# Reading a nanobody interface on a Cytophagales transposase

A leucine forms the very last residue of the target chain, at the edge of a mostly helical site where hydrophobic side chains mix with aspartates. The target is a transposase family protein from Cytophagales, possibly just one domain of it, and the binder is a 112-residue nanobody.

Target sequence: MEISSYFETIADFRVQGRCLHALDDILALVLLGILADNDDFVEIVDFGQDNLAALRADFGLKLANGIPSVDTLERVFKHLNINSLQSCYNRLLTDL

Starting nanobody: EVQLVESGGGLVQAGGSLRLSCVASGIGANLNVAAWYRQPPGNERDWVATIVKDAGLYADSVKGRFTVSRDNAKNTLYLQMNSLEPEDTATYYCWDKIKRIWGQGTLVTVSS

Computed backbone of the complex, before any changes:
């Protein structure tokens, strides 16, 4: 399943080469976590750890360094343009 | 109007298997992003599994025992339940994640 292209318009604000987790993996993880009935980043991290193999094999996430921490999710989502993210998620869900 | 109808519930002994079905009907009906939930007697509704097109995500308590699948031609979502335990006793509900529509539920009772 190809999810990453839906996030191409979201600029990665982070310093290249210091990021353990690709931005598209982070955004896809959070979306899939929400679809699996998770309500906050603590639950989404737990969901990711419990489903790591499926996320890689069935959803095409890389997750080369495992699941991001809660702090990583909080930091990334604090700096994202909410309207851009919402538009990308809505477009993905419409195309499914 | 889209409607979801579950079926396949019943009484089964521990260790047994059941397959639940959820049929979507109506204009715009599909189950491309859909889930199974369950409500044990006297308890809150708990997430069981979500399908996203052809890939499933599972609650830890059912992983390895339950499989969610979809037949797009029939607008049908399935939940294959194996190695059933008494703790799996619940009313099972189909949920369309996009249209936010619940089915009526189908009762599964697992006897020890």
């Amino acid at each position: 399943m190809e999810i990453s292209s839906y996030f191409e318009t979201i600029a990665d604000f982070r310093v290249q080469g210091r990021c353990l987790h690709a931005l598209d993996d982070i955004l896809a993880l959070v979306l899939l976590g929400i679809l699996a009935d998770n309500d906050d980043f603590v639950e989404i991290v737990d969901f990711g750890q419990d489903n790591l193999a499926a996320l890689r094999a069935d959803f095409g996430l890389k997750l080369a360094n495992g699941i991001p921490s809660v702090d990583t999710l909080e930091r990334v989502f604090k700096h994202l343009n909410i309207n851009s993210l919402q538009s990308c998620y809505n477009r993905l869900l419409t195309d499914l | 109007e889209v409607q979801l109808v579950e079926s396949g519930g019943g009484l089964v002994q521990a260790g047994g298997s059941l397959r639940l079905s959820c049929v979507a009907s109506g204009i715009g009906a599909n189950l491309n992003v859909a889930a199974w939930y369950r409500q044990p007697p006297g308890n809150e509704r708990d997430w069981v599994a979500t399908i996203v097109k052809d890939a499933g995500l599972y609650a830890d308590s059912v992983k390895g025992r339950f499989t969610v699948s979809r037949d797009n031609a029939k607008n049908t979502l399935y939940l294959q339940m194996n190695s059933l335990e008494p703790e799996d006793t619940a009313t099972y509900y189909c949920w369309d994640k996009i249209k936010r529509i619940w089915g009526q539920g189908t009762l599964v009772t697992v006897s020890s």

All structures and outcomes here come from computation, and none is measured. Numbering is sequential along each chain and follows no antibody scheme. Each round mutates the parent, the best nanobody so far, and mutations carry forward only when they improve on it.

## Round 1: G56->L/L57->M

Problem: What happens when two neighbors in CDR2 become leucine and methionine?

Solution: Predicted affinity decreases sharply. In the parent, G56 grazes the target's F59, while L57 rests against its A36, F47 and F59. The variant cannot be placed reliably, so neither mutation can be blamed individually.

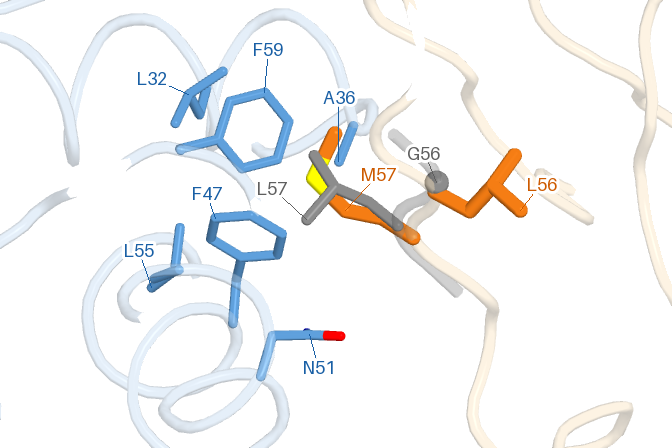
G56->L/L57->M near target A36, F47 and F59, with old side chains gray, new ones orange and target residues blue. In every panel, a dashed line is a polar contact in that particular model; the text goes by what most predictions agree on, which may be fewer bonds.

## Round 2: G56->K

Problem: How does a lysine fare in place of this CDR2 glycine?

Solution: It decreases predicted affinity. K56 only brushes the target's A54 and F59, although binder L57 gains contact with target N51. Glycine permits backbone angles that other residues resist, so the loop may depend on it for shape.

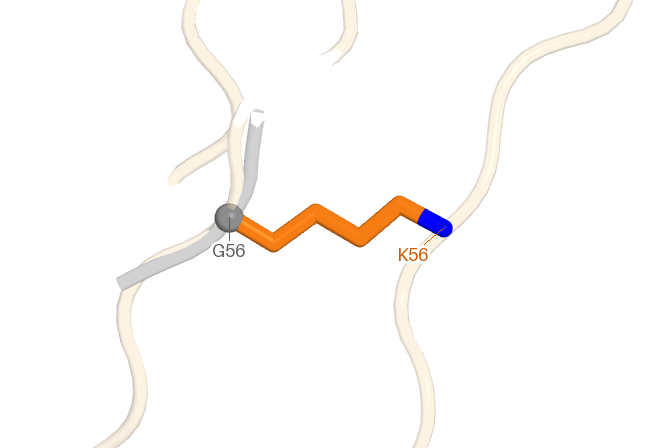
G56->K, with no target residue near enough to draw.

## Round 3: A55->K/I98->V

Problem: What follows from a positive charge in CDR2 and a shorter side chain in CDR3?

Solution: Predicted affinity increases, and this variant becomes the parent. Like the alanine, K55 lies against target D58 and F59, but it adds a salt bridge to D58. V98 keeps the isoleucine's contact with target L93, which binder V33 now also reaches. Binder K63 loses its hydrogen bond to the backbone of target D50. The charge pair is a plausible source of the gain, though neither mutation is tested alone.

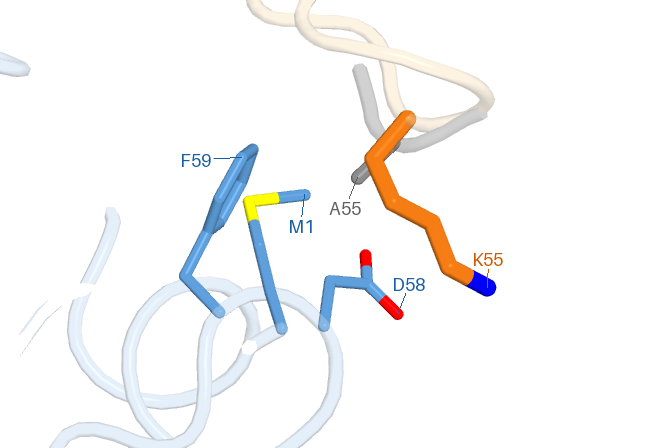
A55->K beside target M1, D58 and F59.

## Round 4: N32->L

Problem: Does a hydrophobic residue of similar size suit this CDR1 position?

Solution: There is a large decrease in predicted affinity. The binder's N32 both touches target L96 and hydrogen-bonds to its backbone. Leucine keeps the touch but has no polar group for the bond. Binder K63 regains its bond to target D50, apparently without compensating.

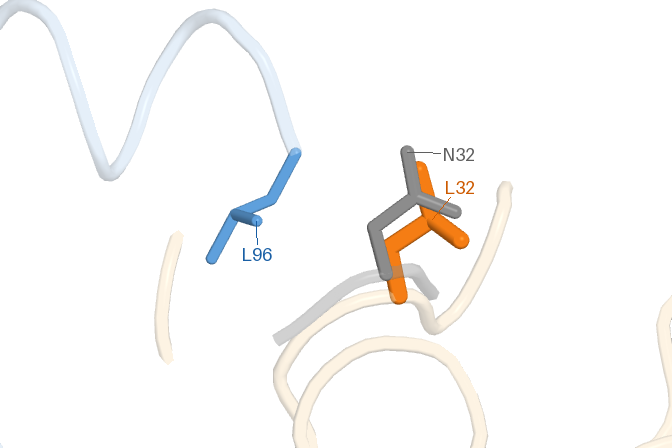
N32->L next to target L96.

## Round 5: N32->F

Problem: How does an aromatic ring do at the same position?

Solution: Predicted affinity again decreases steeply. Phenylalanine leans on target L96 but cannot supply the asparagine's backbone hydrogen bond. Extra hydrophobic surface seems a poor substitute for it.

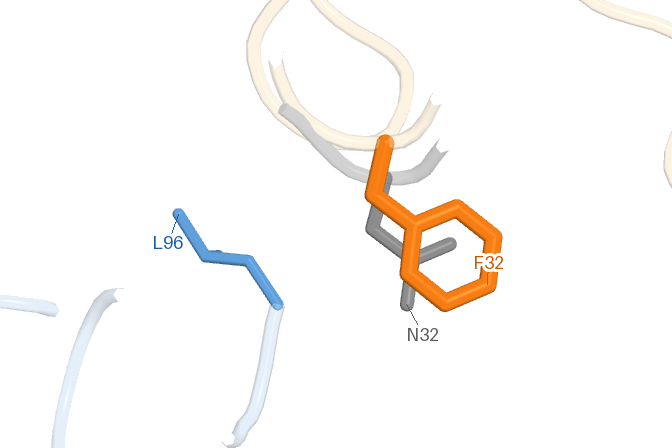
N32->F next to target L96.

## Round 6: L57->V

Problem: What does trimming one carbon from this CDR2 leucine do?

Solution: Predicted affinity decreases. Valine keeps target F47 and F59 but trades A36 for N51. Elsewhere, binder V52 reaches target L96, and binder K63 switches its hydrogen bond from target N51 to the D50 backbone. The shorter side chain probably fills the hydrophobic patch less well.

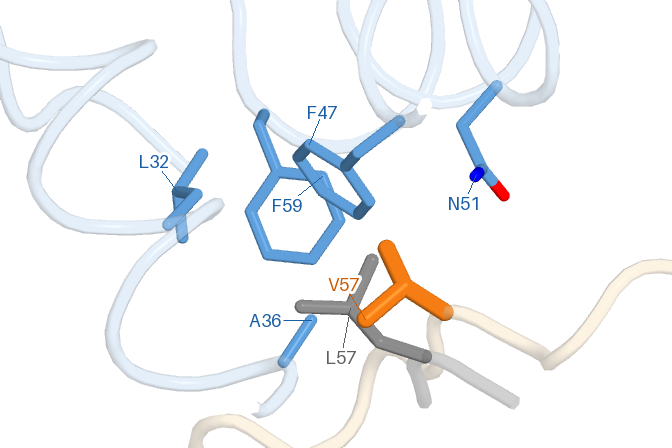
L57->V among target L32, A36, F47, N51 and F59.

## Round 7: V33->L/V52->T

Problem: What if a CDR1 valine grows and a CDR2 valine turns polar?

Solution: The pair decreases predicted affinity greatly. In the parent, V33 meets target L35, L93 and L96, and V52 meets target M1 and F59. No dependable binding arrangement emerges for the variant. Crowding at 33 or a hydroxyl among hydrophobic groups at 52 could be responsible.

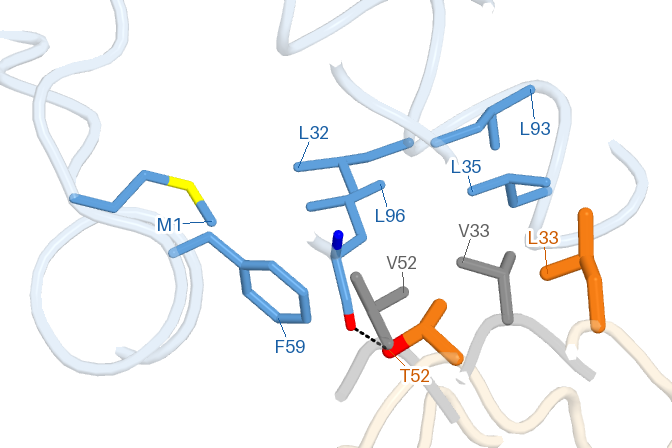
V33->L/V52->T with target M1, L35, F59, L93 and L96.

## Round 8: L57->V/K97->M

Problem: How does valine 57 fare alongside an uncharged replacement for a CDR3 lysine?

Solution: Predicted affinity decreases by a wide margin. V57 holds target F47 and F59 but loses A36, while M97 lies against target L35 as the lysine does. Binder V33 also loses target L93. Since L57->V alone costs less, K97->M probably adds to the loss, although its own contact does not reveal why.

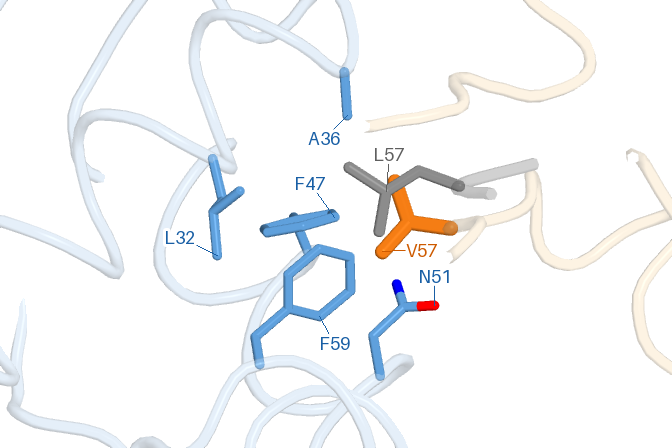
L57->V near target A36, F47 and F59.

## Round 9: T50->W/L57->M

Problem: What comes of placing tryptophan and methionine in CDR2?

Solution: A large decrease in predicted affinity follows. The parent's T50 nestles against target L35 and hydrogen-bonds to its backbone, while L57 covers target A36, F47 and F59. The variant's position on the target is uncertain. Tryptophan may be too bulky so near the backbone, but the methionine could also contribute.

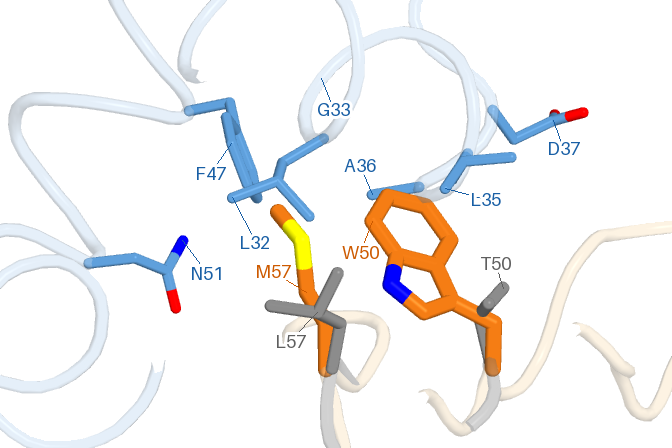
T50->W/L57->M laid onto the parent's pose, near target L35, A36, D37 and F47.

## Round 10: T50->N/L57->P

Problem: How do asparagine and proline do at those two positions?

Solution: Predicted affinity decreases heavily, and the variant has no trustworthy placement. Asparagine might not reproduce threonine's bond to the target L35 backbone. Proline constrains the loop and lacks leucine's reach toward target F47 and F59. Either could matter.

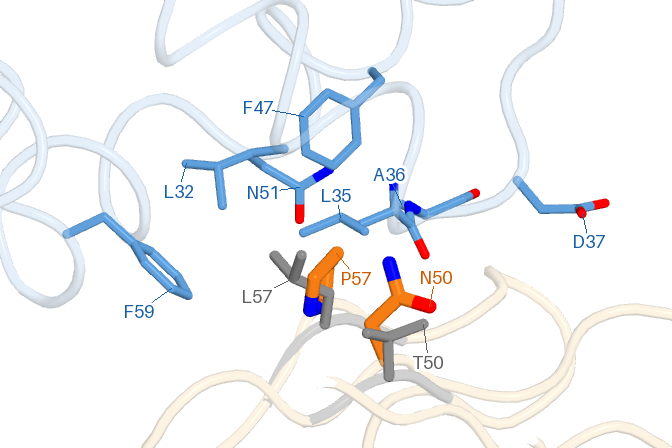
T50->N/L57->P superimposed on the parent's pose, near target L35, A36, F47 and F59.

## Round 11: V52->Y

Problem: What does a much larger side chain do at this CDR2 position?

Solution: It decreases predicted affinity. Valine touches target M1 and F59, whereas tyrosine leaves M1 and spreads across I3, L32, L35, F59, L92 and L96. Meanwhile, binder K55 loses its salt bridge to target D58. The ring may shift the loop, so broader contact need not mean a better fit.

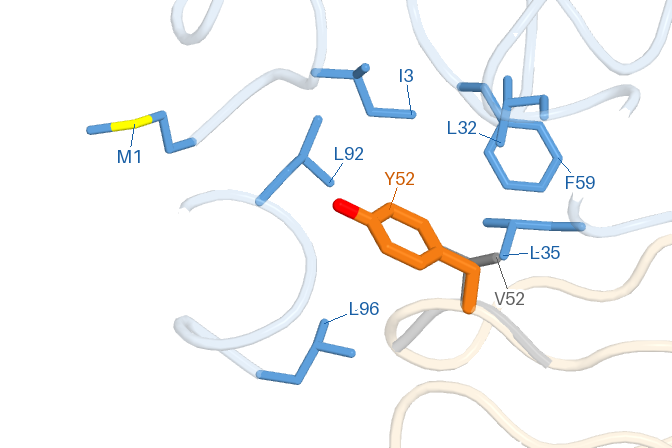
V52->Y amid target M1, I3, L32, L35, F59, L92 and L96.

## Round 12: L57->Y/K97->N

Problem: What happens with an aromatic residue in CDR2 and a short amide in CDR3?

Solution: Predicted affinity decreases markedly. The parent sets L57 against target A36, F47 and F59, and K97 against target L35. The variant finds no convincing fit, so its contacts cannot explain the result or separate the mutations.

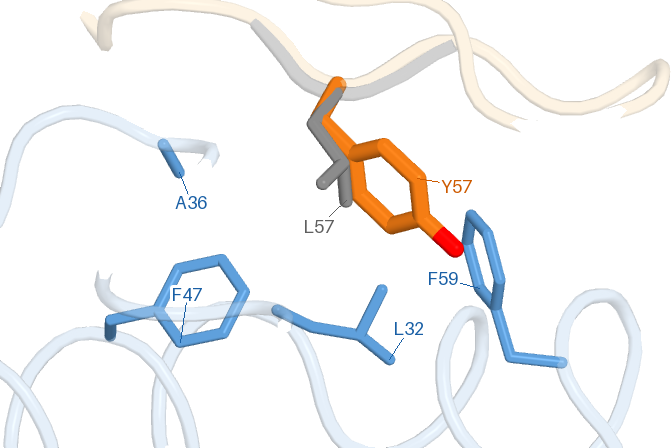
L57->Y laid onto the parent's pose, beside target L32, A36, F47 and F59.

## Round 13: V33->P

Problem: How does CDR1 respond to a proline?

Solution: Predicted affinity increases, making this the new parent. P33 retains target L93 and L96 while giving up L35. Contacts also appear in CDR2, where binder V52 reaches target L96, K55 reaches target M1, and L57 reaches target L32. Proline is compact, hydrophobic and rigid, and may steady CDR1 in a way that seats the neighboring loop better.

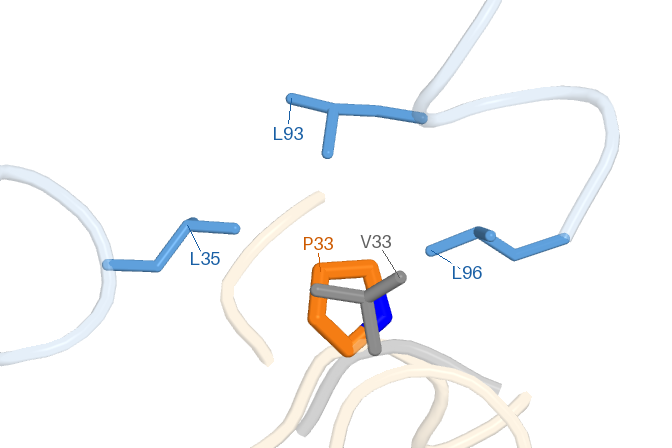
V33->P beside target L35, L93 and L96.

## Round 14: N32->I

Problem: With proline next door, what does isoleucine do at position 32?

Solution: Predicted affinity decreases. Isoleucine touches target L96 without the asparagine's backbone bond. Binder V52 gains target L32, but binder P33 loses L96, and K55 loses both target M1 and the D58 salt bridge. The missing hydrogen bond may help position more than its own loop.

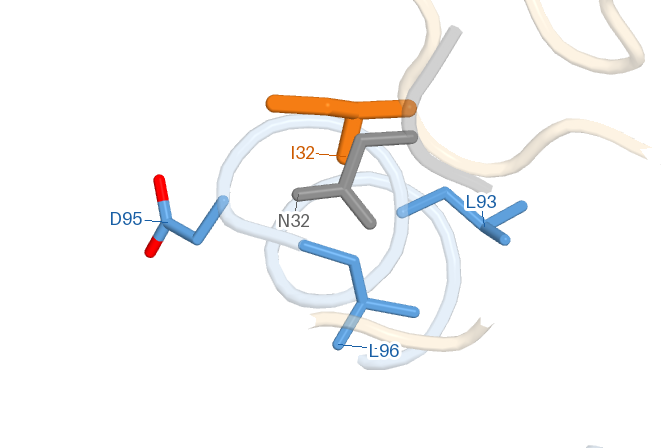
N32->I near target L93, D95 and L96.

## Round 15: G56->S/Y58->F

Problem: What results from adding one hydroxyl to CDR2 and removing another?

Solution: The result is a decrease in predicted affinity. Before and after, binder position 56 only skims target F59 and position 58 only skims target N51. Binder L57 even gains N51. These contacts do not explain the loss, though it fits a preference for glycine.

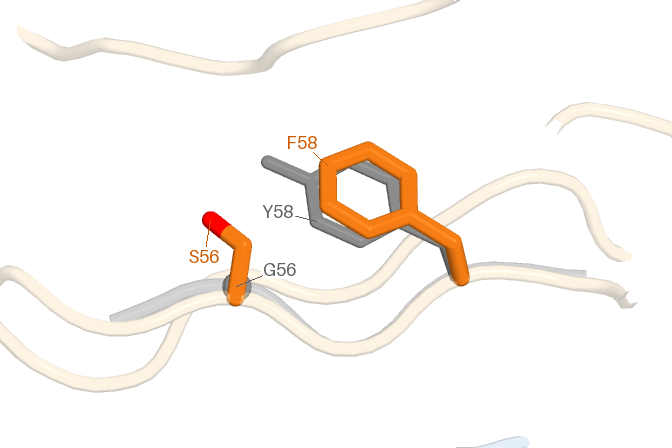
G56->S/Y58->F, with no target residue close enough to show.

## Round 16: G56->Y/Y58->W

Problem: How do large aromatics fare at the same two positions?

Solution: Predicted affinity decreases severely. Y56 and W58 remain as marginal to target F59 and N51 as the residues they replace. Between them, binder L57 loses target L32, suggesting that the added bulk disturbs the loop.

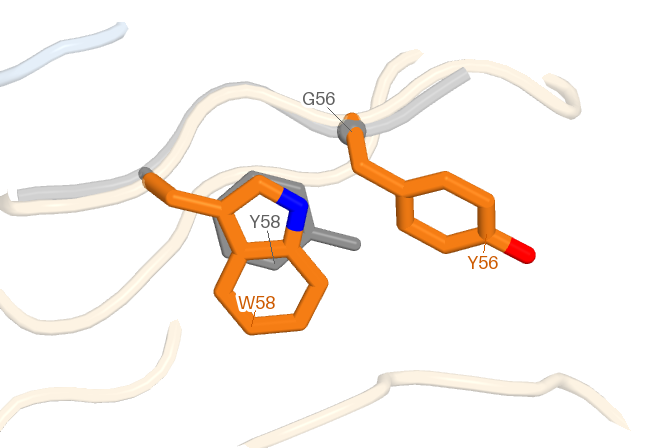
G56->Y/Y58->W, with no target residue within drawing range.

## Round 17: G56->T/V98->M

Problem: What do threonine in CDR2 and methionine in CDR3 bring?

Solution: They bring a large decrease in predicted affinity. In the parent, G56 grazes target F59, and V98 no longer has a consistent target contact. The variant cannot be positioned with confidence. Losing glycine is again a suspect, but the methionine is not cleared.

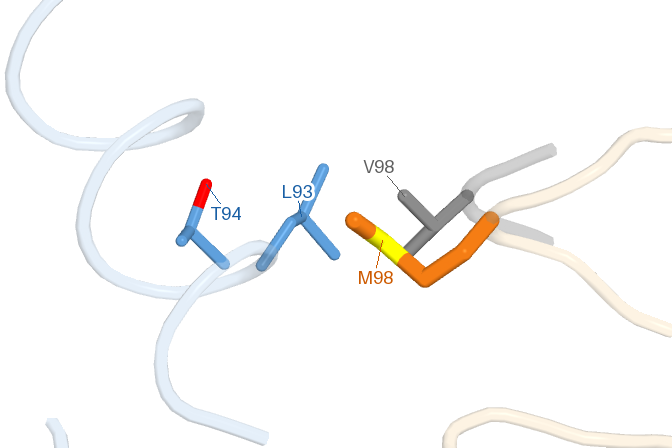
V98->M near target L93 and T94.

## Round 18: D54->S

Problem: What is the effect of removing a negative charge from CDR2?

Solution: Predicted affinity decreases. Both aspartate and serine make only glancing contact with target M1, and no other contact changes. The interface offers no explanation, though aspartate might support the loop's turn.

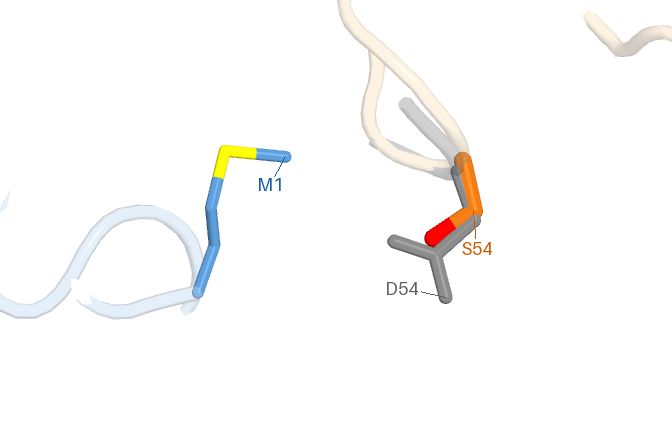
D54->S beside target M1.

## Round 19: N32->H/K97->Y

Problem: How do polar rings fare in CDR1 and CDR3?

Solution: Together they decrease predicted affinity. H32 preserves the contact and backbone hydrogen bond with target L96, and Y97 preserves both with target L35. Binder K53 gains target L96, but K55 loses target M1 and the D58 salt bridge. Keeping the local bonds appears insufficient when contacts elsewhere slip.

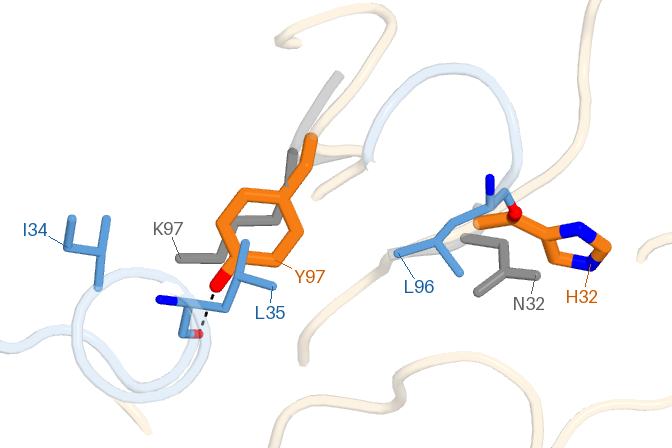
N32->H/K97->Y with target I34, L35 and L96.

## The resulting nanobody

The best design comes from round 13 and carries V33->P/A55->K/I98->V. Its predicted affinity is higher than that of the starting nanobody, and its modelled interface is moderately confident.

Final nanobody: EVQLVESGGGLVQAGGSLRLSCVASGIGANLNPAAWYRQPPGNERDWVATIVKDKGLYADSVKGRFTVSRDNAKNTLYLQMNSLEPEDTATYYCWDKVKRIWGQGTLVTVSS

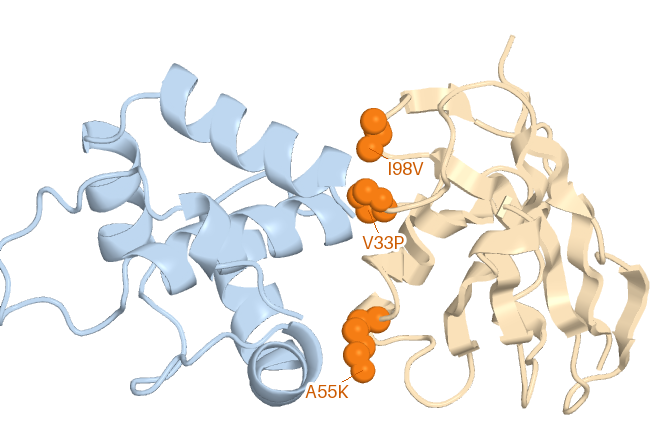
The whole final complex, with the target pale blue, the binder pale orange and the side chains changed from the start as orange spheres.

## What this target wants

The predictions favor compact hydrophobic side chains on the target's hydrophobic surface. Binder P33 meets target L93 and L96, V52 meets M1, F59 and L96, and L57 meets L32, F47 and F59. Tyrosine at 52 and valine at 57 each lower predicted affinity, suggesting that size needs to match closely.

They also favor polar partners for the target's exposed backbone: binder N32 for target L96, and binder T50 and K97 for target L35. The evidence is clearest at 32, where every purely hydrophobic replacement fares worse. Positions 50 and 97 change only in paired mutations.

At binder position 55, the predictions favor a lysine opposite target D58, with the caveat that it arrives together with V98. In the framework, Y37 bonds to target D37, W47 lies against target A36 and D37, and K63 bonds to target D50 and N51. These positions go untested, as does binder D60, which sits near the like charge of target D50.

Finally, the predictions favor keeping binder D54 and G56, although both hardly reach the target. They argue against crowding CDR2 and against trading a backbone hydrogen bond or the salt bridge for more hydrophobic contact.